Substitutions in a minibinder against Neisseria RapZ

The target is the RNase adapter RapZ from Neisseria.

Target sequence: MKIVLISGLSGSGKSVALKLLEDLGYYCVDNLPIKLLPDLVAYHAESSEVTQLGISIDIRSRIDIKEAQTQIQALREQGHEVEILFLEAEEGVLVRRFSETRRSHPLSGQTLTLLESLQQEKTWLFPLREAAYCIDTSKMNAQQLHHTVQQWLKHERQGLLVILESFVFKYGVPSNVDFLF

Starting binder sequence: EIILNVHIFLFSTSKKTVKRVKRILEAVLDFVKESGEKVKVYLNINGRNKEQRRVGRELKKKFDERLEEIQ

Co-folded model of the target and the binder:
């Protein structure tokens, strides 16, 4: 079974990537606690109707993030193809995206600022990031992110993949891109 | 102004793969040198393991240094 784990900082574009997987026919589960990953895989492996899983892991799955590498290795030893995509962006970019969309960070509340919440999220997700392919979305719009993830998904994982995009600014600033989706 | 986004995924750190990356980066630098317009290059080199990420960082560092010399 092919399993794509999507993680990343809030506001980095995880929803774009998960939606792309869904559009490509992946069975998608949003915000799965990592402890449940083996059970979900076993359930769908028995049915044989599901061959591709798209699973988002976010800050609310923080229980057992430290065990993520162990569970991923066990799934690979069982013969599953497991890949991790971690989306990130510069703090200033993330702050601006939250401001423009007026969405709340999952960790934000009366006691944490947005910046403090992003910093805690980075620290907590670090073990998962170390096992992942990382995409910095700071300079991407949603269309560019979609294209980059799509090409990454299609590649046979041999040697090298190069994605090159160009565009010309006539007015300085490109059209709006909503990565918070 | 021209924006060039270059995303490279390393699935190997073999000498052949590294040599191919270097050739691509030289072609990008040549494009910047020959362009009549200002070009901003955003280079991301990704890898899954520590060795791939280390090699990617070294390649990006050298590229960024060369890019500054041109601009």
């Amino acid at each position: 079974m092919k399993i794509v784990l999507i993680s990343g900082l809030s506001g980095s574009g995880k929803s774009v990537a998960l939606k792309l997987l869904e559009d490509l026919g992946y069975y998608c589960v949003d915000n799965l606690p990592i402890k449940l990953l083996p059970d979900l895989v076993a359930y769908h492996a028995e049915s044989s109707e599901v061959t591709q899983l798209g699973i988002s892991i976010d800050i609310r799955s923080r229980i057992d993030i430290k065990e993520a590498q162990t569970q991923i290795q066990a799934l690979r030893e069982q013969g599953h193809e497991v890949e991790i995509l971690f989306l990130e962006a510069e703090e200033g970019v993330l702050v601006r995206r939250f401001s423009e969309t007026r969405r709340s960070h999952p960790l934000s509340g009366q006691t944490l600022t947005l910046l403090e919440s992003l910093q805690q999220e980075k620290t907590w997700l670090f073990p998962l990031r170390e096992a992942a392919y990382c995409i910095d979305t700071s300079k991407m719009n949603a269309q560019q992110l979609h294209h980059t993830v799509q090409q990454w998904l299609k590649h046979e994982r041999q040697g090298l993949l190069v994605i090159l995009e160009s565009f010309v600014f006539k007015y300085g600033v490109p059209s709006n891109v909503d990565f918070l989706f | 102004e021209i924006i060039l986004n270059v995303h490279i995924f390393l699935f190997s750190t073999s000498k052949k793969t590294v040599k191919r990356v270097k050739r691509i980066l030289e072609a990008v630098l040549d494009f910047v040198k020959e362009s009549g317009e200002k070009v901003k290059v955003y280079l991301n080199i990704n890898g899954r393991n520590k060795e791939q990420r280390r090699v990617g960082r070294e390649l990006k560092k050298k590229f960024d240094e060369r890019l500054e010399e041109i601009q």

All structures and binding outcomes here are computed predictions, untested by experiment.

Q: Binder Val21, in the first helix, rests against target Leu160. What is the net effect of p.Val21Ala on predicted binding?

A: A net gain, and this mutant becomes the baseline. Ala21 only grazes Leu160, but binder Thr17 now meets target Gly159, and binder Arg53 hydrogen-bonds to the backbone of target Arg129 and Ala132. A smaller side chain may let the binder settle more comfortably.

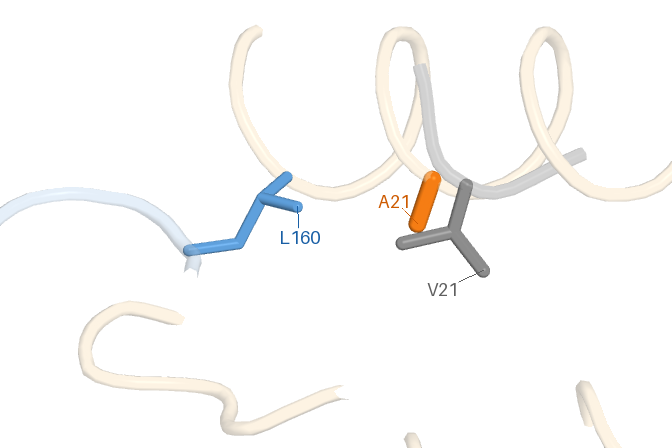
The p.Val21Ala site beside target Leu160, with the old side chain gray, the new one orange and target residues blue. The close-ups each come from a single predicted structure, whose polar contacts are dashed; only those that persist from model to model count as bonds in the text.

Q: In the binder's first strand, Asn5 pairs backbones with target Glu165, and Val6 touches target Leu164. Where does p.Asn5Thr + p.Val6Ser stand relative to the baseline?

A: Behind it in predicted binding, so the pair is dropped. Both contacts persist, and Ser6 adds a hydrogen bond to the backbone of target Ile163, while binder Phe11 loses target Leu161. Serine may suit a strand and a greasy neighbor less well than valine, though either substitution could be responsible.

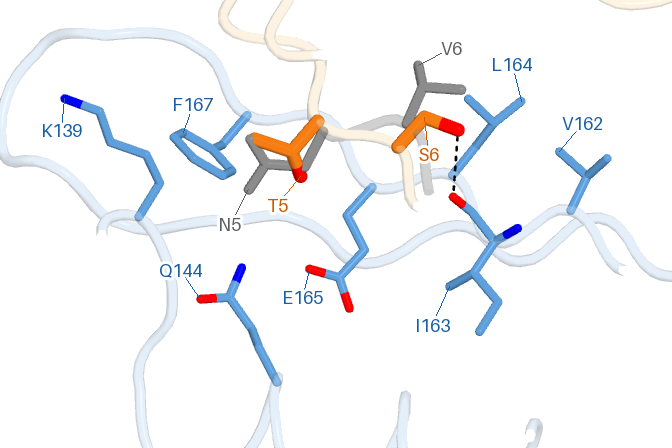
The p.Asn5Thr + p.Val6Ser sites, with target residues including Ile163, Leu164 and Glu165.

Q: Binder Ile3, early in the first strand, pairs backbones with target Phe167 and lies against both it and Phe169. Does p.Ile3Leu improve recognition of the target?

A: No, predicted recognition is unaffected, and Ile3 stays. Leucine makes the same contacts, probably because it offers the aromatic rings similar hydrophobic bulk.

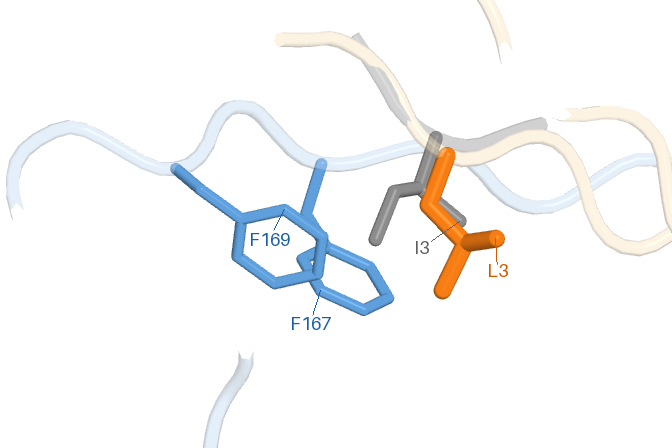
The p.Ile3Leu site with target Phe167 and Phe169.

Q: Thr17, in the binder's first helix, touches target Gly159 and Leu160. Binder loop residue Arg48 forms a salt bridge with target Glu83, leans on Tyr133 and sits near the like-charged Arg76. Is predicted binding lower or higher after p.Thr17Ile + p.Arg48Tyr?

A: Lower, and neither is kept. Ile17 retains threonine's partners, and Tyr48 still meets Tyr133, but the salt bridge is gone. That loss plausibly outweighs any relief from repulsion, although the two substitutions are not tested separately.

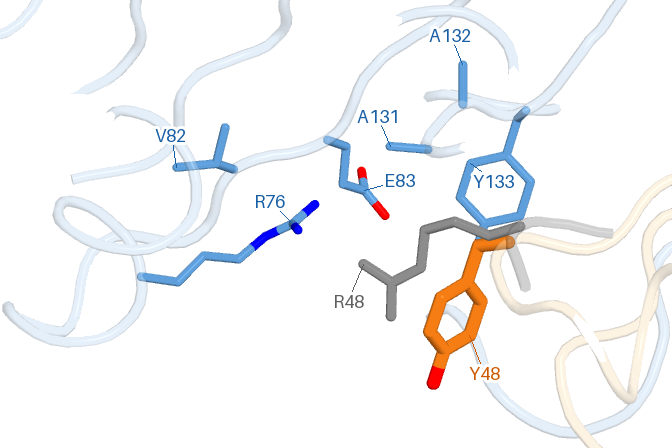
The p.Arg48Tyr site, with target residues including Arg76, Glu83 and Tyr133.

Q: Binder Phe11, in the loop after the first strand, nestles among target Tyr133, His155 and the stretch from Arg157 to Leu161, pairing backbones with Gly159. Is p.Phe11Ile better, worse or the same for binding?

A: Far worse in the prediction, so Phe11 stays. The mutant cannot be placed reliably on the target, leaving its contacts unknown. Branched isoleucine probably cannot fill the space that the broad, flat ring occupies.

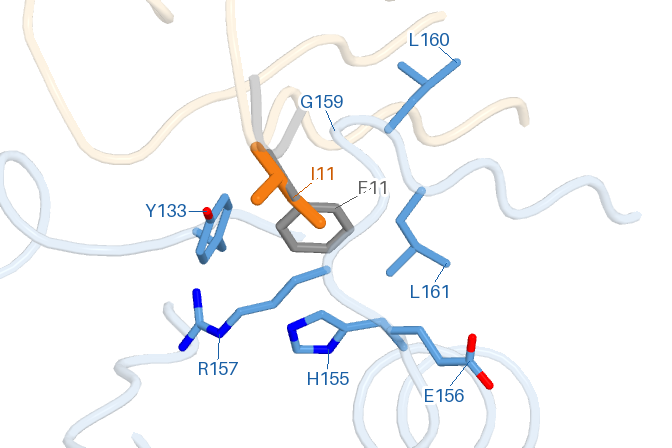
The p.Phe11Ile site, with target residues including Tyr133, His155 and Arg157.

Q: Binder Ile3 touches target Phe167 and Phe169, while Asn46, in the binder's second strand, lies against target Cys134 and hydrogen-bonds to its backbone. Does binding survive p.Ile3Met + p.Asn46Gln intact?

A: Yes, it is predicted to be about the same, and the baseline stands. Met3 reaches both rings, and Gln46 touches Cys134 without the hydrogen bond. That bond may be dispensable, unless the two substitutions offset each other.

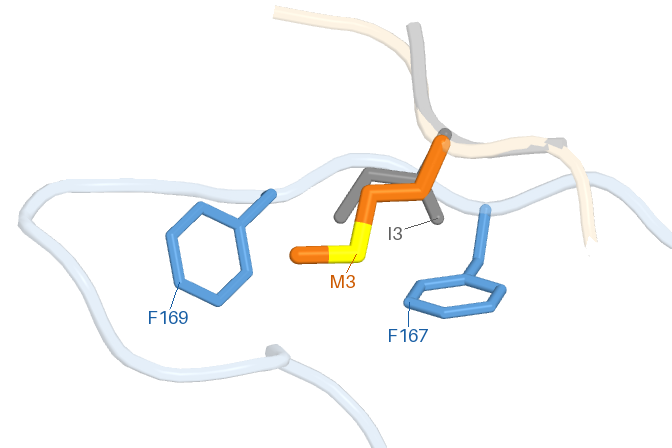
The p.Ile3Met site with target Phe167 and Phe169.

Q: His7, in the binder's first strand, contacts target Met140 and pairs backbones with target Ile163. What net effect does p.His7Ala have on binding?

A: A predicted net loss, so it is set aside. Ala7 preserves the backbone pairing but no longer reaches Met140, and binder Phe9 loses touch with target Tyr133. A lone methyl group may be too little to support this part of the interface.

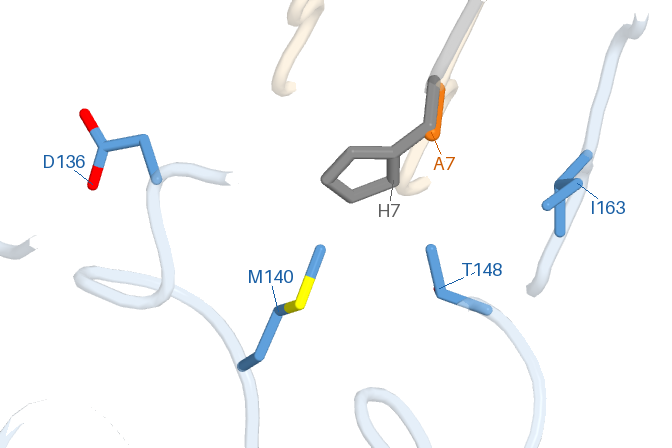
The p.His7Ala site with target Asp136, Met140, Thr148 and Ile163.

Q: Binder Asn46 both touches target Cys134 and hydrogen-bonds to its backbone. Where does p.Asn46Ser stand against the baseline?

A: Ahead in predicted binding, and it joins p.Val21Ala in the baseline. Ser46 keeps the hydrogen bond without pressing against Cys134, while binder Arg53 gives up its bonds to target Arg129 and Ala132. A short polar side chain may fit more easily, but the contacts alone do not explain the gain.

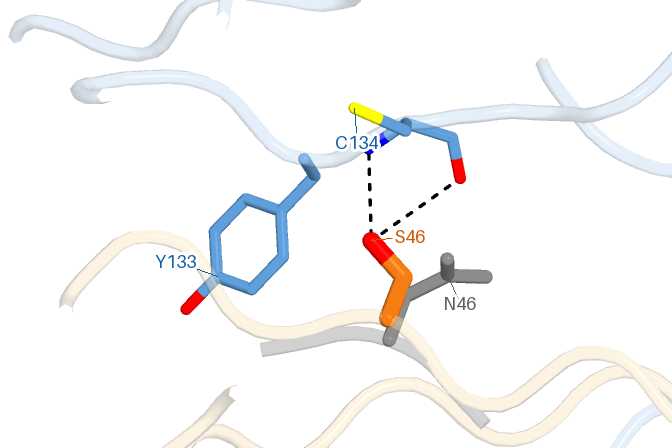
The p.Asn46Ser site with target Tyr133 and Cys134.

Q: Phe9, in the binder's first strand, sits among target Tyr133, Ile135, Thr148, Trp152 and Leu161. Binder loop residue Gly47 just brushes target Ala132 and Tyr133. Does p.Phe9Trp + p.Gly47Ile improve recognition?

A: No, predicted recognition worsens sharply, and both are discarded. No dependable bound arrangement emerges. Tryptophan may overfill the largely hydrophobic pocket, or isoleucine may strain a loop that relies on glycine's flexibility. This mutant cannot tell those possibilities apart.

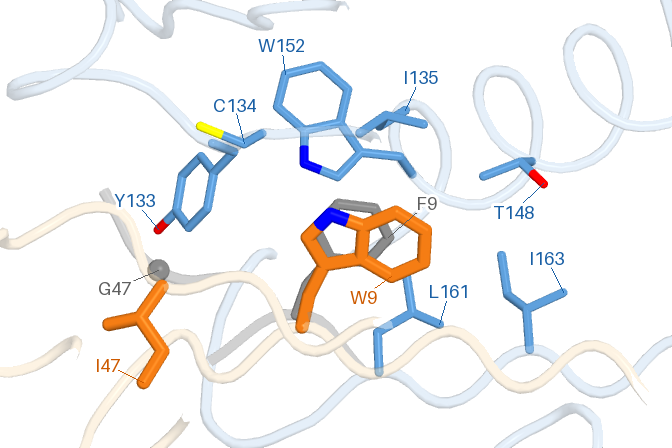
The p.Phe9Trp + p.Gly47Ile sites, with target residues including Tyr133, Ile135, Trp152 and Leu161.

Q: With Ser46 in the binder, its Ile3 still lies against target Phe167 and Phe169. Is binding lower or higher after p.Ile3Leu on this baseline?

A: Neither: computed binding is essentially the same, and Ile3 remains. Leu3 holds on to Phe167 but loses Phe169, which suggests that the latter contact contributes little.

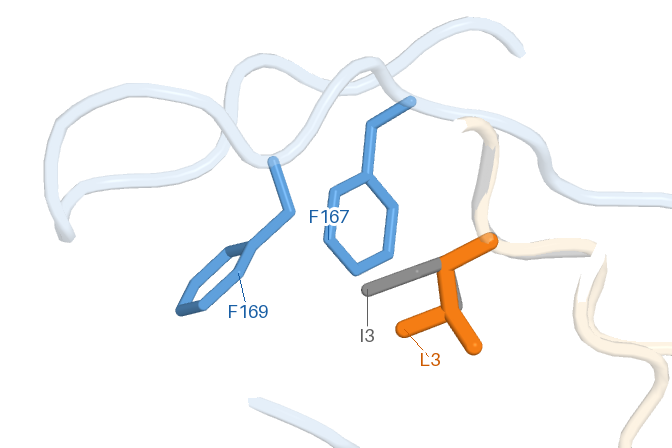
The p.Ile3Leu substitution beside target Phe167 and Phe169.

Q: Leu4, in the binder's first strand, touches target Ser166. Is p.Leu4Ile better, worse or the same as the baseline?

A: About the same in predicted binding, so Leu4 stays. Ile4 only skims target Leu164, Glu165 and Ser166. Close side-chain packing here seems to matter little.

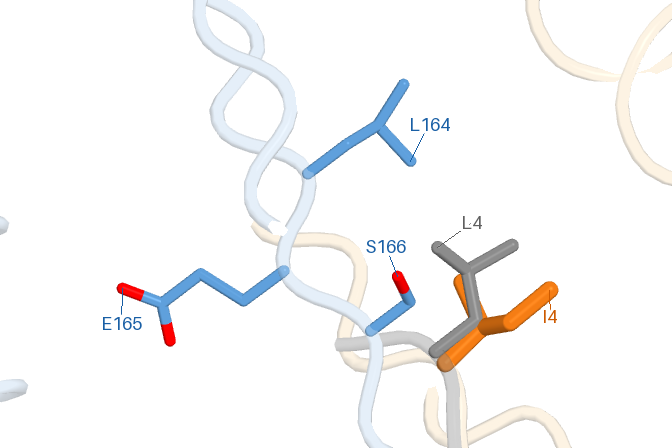
The p.Leu4Ile site with target Leu164, Glu165 and Ser166.

Q: Binder Phe11 lies against target Tyr133, His155 and Arg157 through Leu161. Does binding survive p.Phe11Asp intact?

A: No, it is predicted to weaken greatly, and the baseline stands. Asp11 hydrogen-bonds to Tyr133 and His155 and keeps the backbone pairing with Gly159, but no longer packs against Tyr133, Gln158, Leu160 or Leu161. The new bonds apparently cannot replace the ring's broad contact, and partly burying a charge may add a cost.

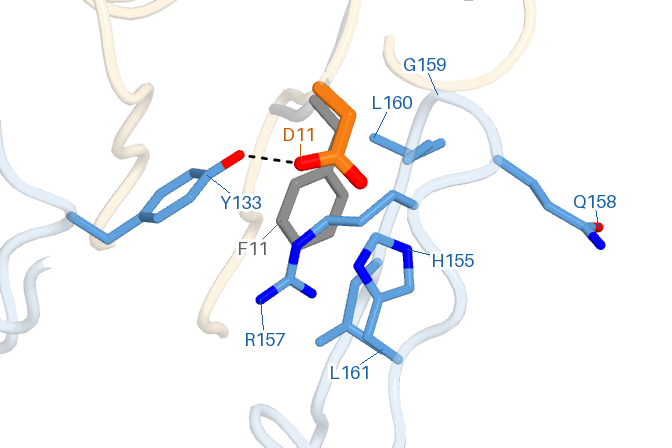
The p.Phe11Asp site, with target residues including Tyr133, His155, Arg157 and Gly159.

Q: Binder His7 touches target Met140 and pairs with Ile163, while binder loop residue Ser12 rests on target Gly159 and pairs with its backbone. What is the net effect of p.His7Asn + p.Ser12Asp?

A: A net gain in predicted binding, and both enter the baseline. The backbone pairings hold, Asp12 adds a hydrogen bond to the Gly159 backbone, and Asn7 loses Met140. The added bond may help, but neither substitution can be credited alone. Since alanine also lost Met140, either that loss does not explain its result or something here compensates.

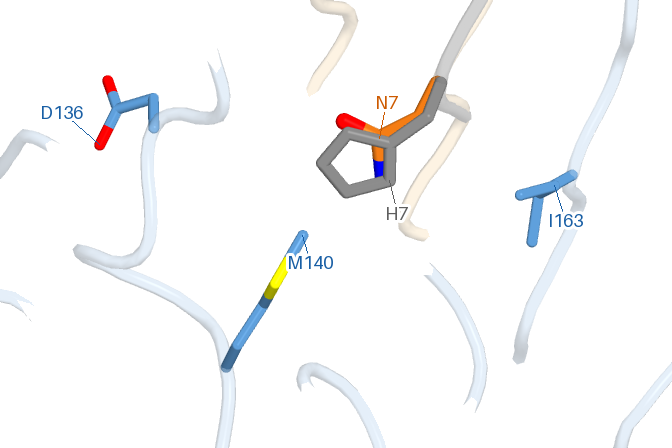
The p.His7Asn site with target Asp136, Met140 and Ile163.

Q: In this updated baseline, binder Ile3 again contacts target Phe167 and Phe169. Where does p.Ile3Leu stand now?

A: Level with the baseline in predicted binding, and it is not adopted. Leu3 keeps the backbone pairing and both rings. Elsewhere, binder Asn5 loses a hydrogen bond to target Lys139, and binder Arg48 leaves target Ala132, at no evident cost. The two isomers appear interchangeable here.

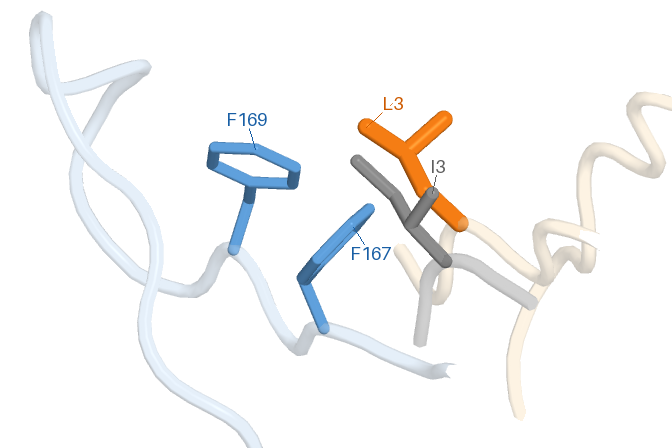
A close view of p.Ile3Leu with target Phe167 and Phe169.

Q: Lys19, in the binder's first helix, has no lasting contact with the target. Does p.Lys19Arg improve recognition?

A: No, modelled recognition is unaffected, and Lys19 stays. Arginine finds no consistent partner either, so exchanging one positive side chain for another probably changes little.

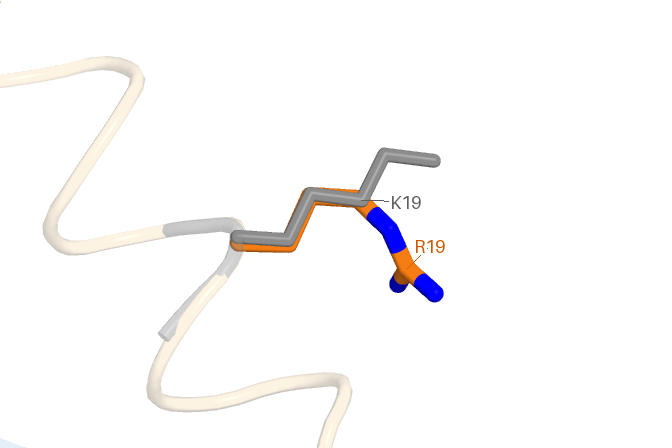
The p.Lys19Arg site, with no target residue near enough to be drawn.

The best design overall carries p.Val21Ala + p.Asn46Ser + p.His7Asn + p.Ser12Asp. It is predicted to bind far better than the starting binder, and its interface is modelled with confidence.

Final binder sequence: EIILNVNIFLFDTSKKTVKRAKRILEAVLDFVKESGEKVKVYLNISGRNKEQRRVGRELKKKFDERLEEIQ

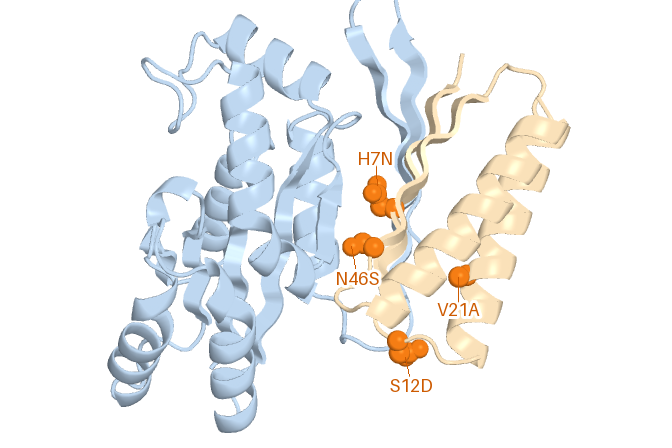
The whole final complex, with the target pale blue, the binder pale orange and the side chains that differ from the start as orange spheres.

Against RapZ, the predictions favor a binder strand that pairs its backbone with target Leu161, Ile163, Glu165 and Phe167, anchored by phenylalanines. Binder Phe11, beside target Tyr133 and His155, has the clearest support, since both isoleucine and aspartate are very costly there. Binder Phe9, against target Ile135 and Trp152, looks like another anchor, although it is only replaced together with Gly47.

Around this core, the predictions favor a small alanine at binder position 21 and a short hydrogen-bonding serine at 46, facing target Cys134. They also favor binder Asn7 and Asp12 as a pair. Evidence from double mutants suggests keeping hydrophobic binder Val6 against target Leu164, and positive binder Arg48 near target Glu83. Binder position 3 accepts the similar hydrophobic side chains tried, and positions 4 and 19 tolerate conservative swaps.

The predictions argue against removing the ring at binder position 11 or trimming position 7 to alanine. Less certainly, they also argue against adding bulk at 9 and 47, making position 6 polar, or giving up the salt bridge at 48.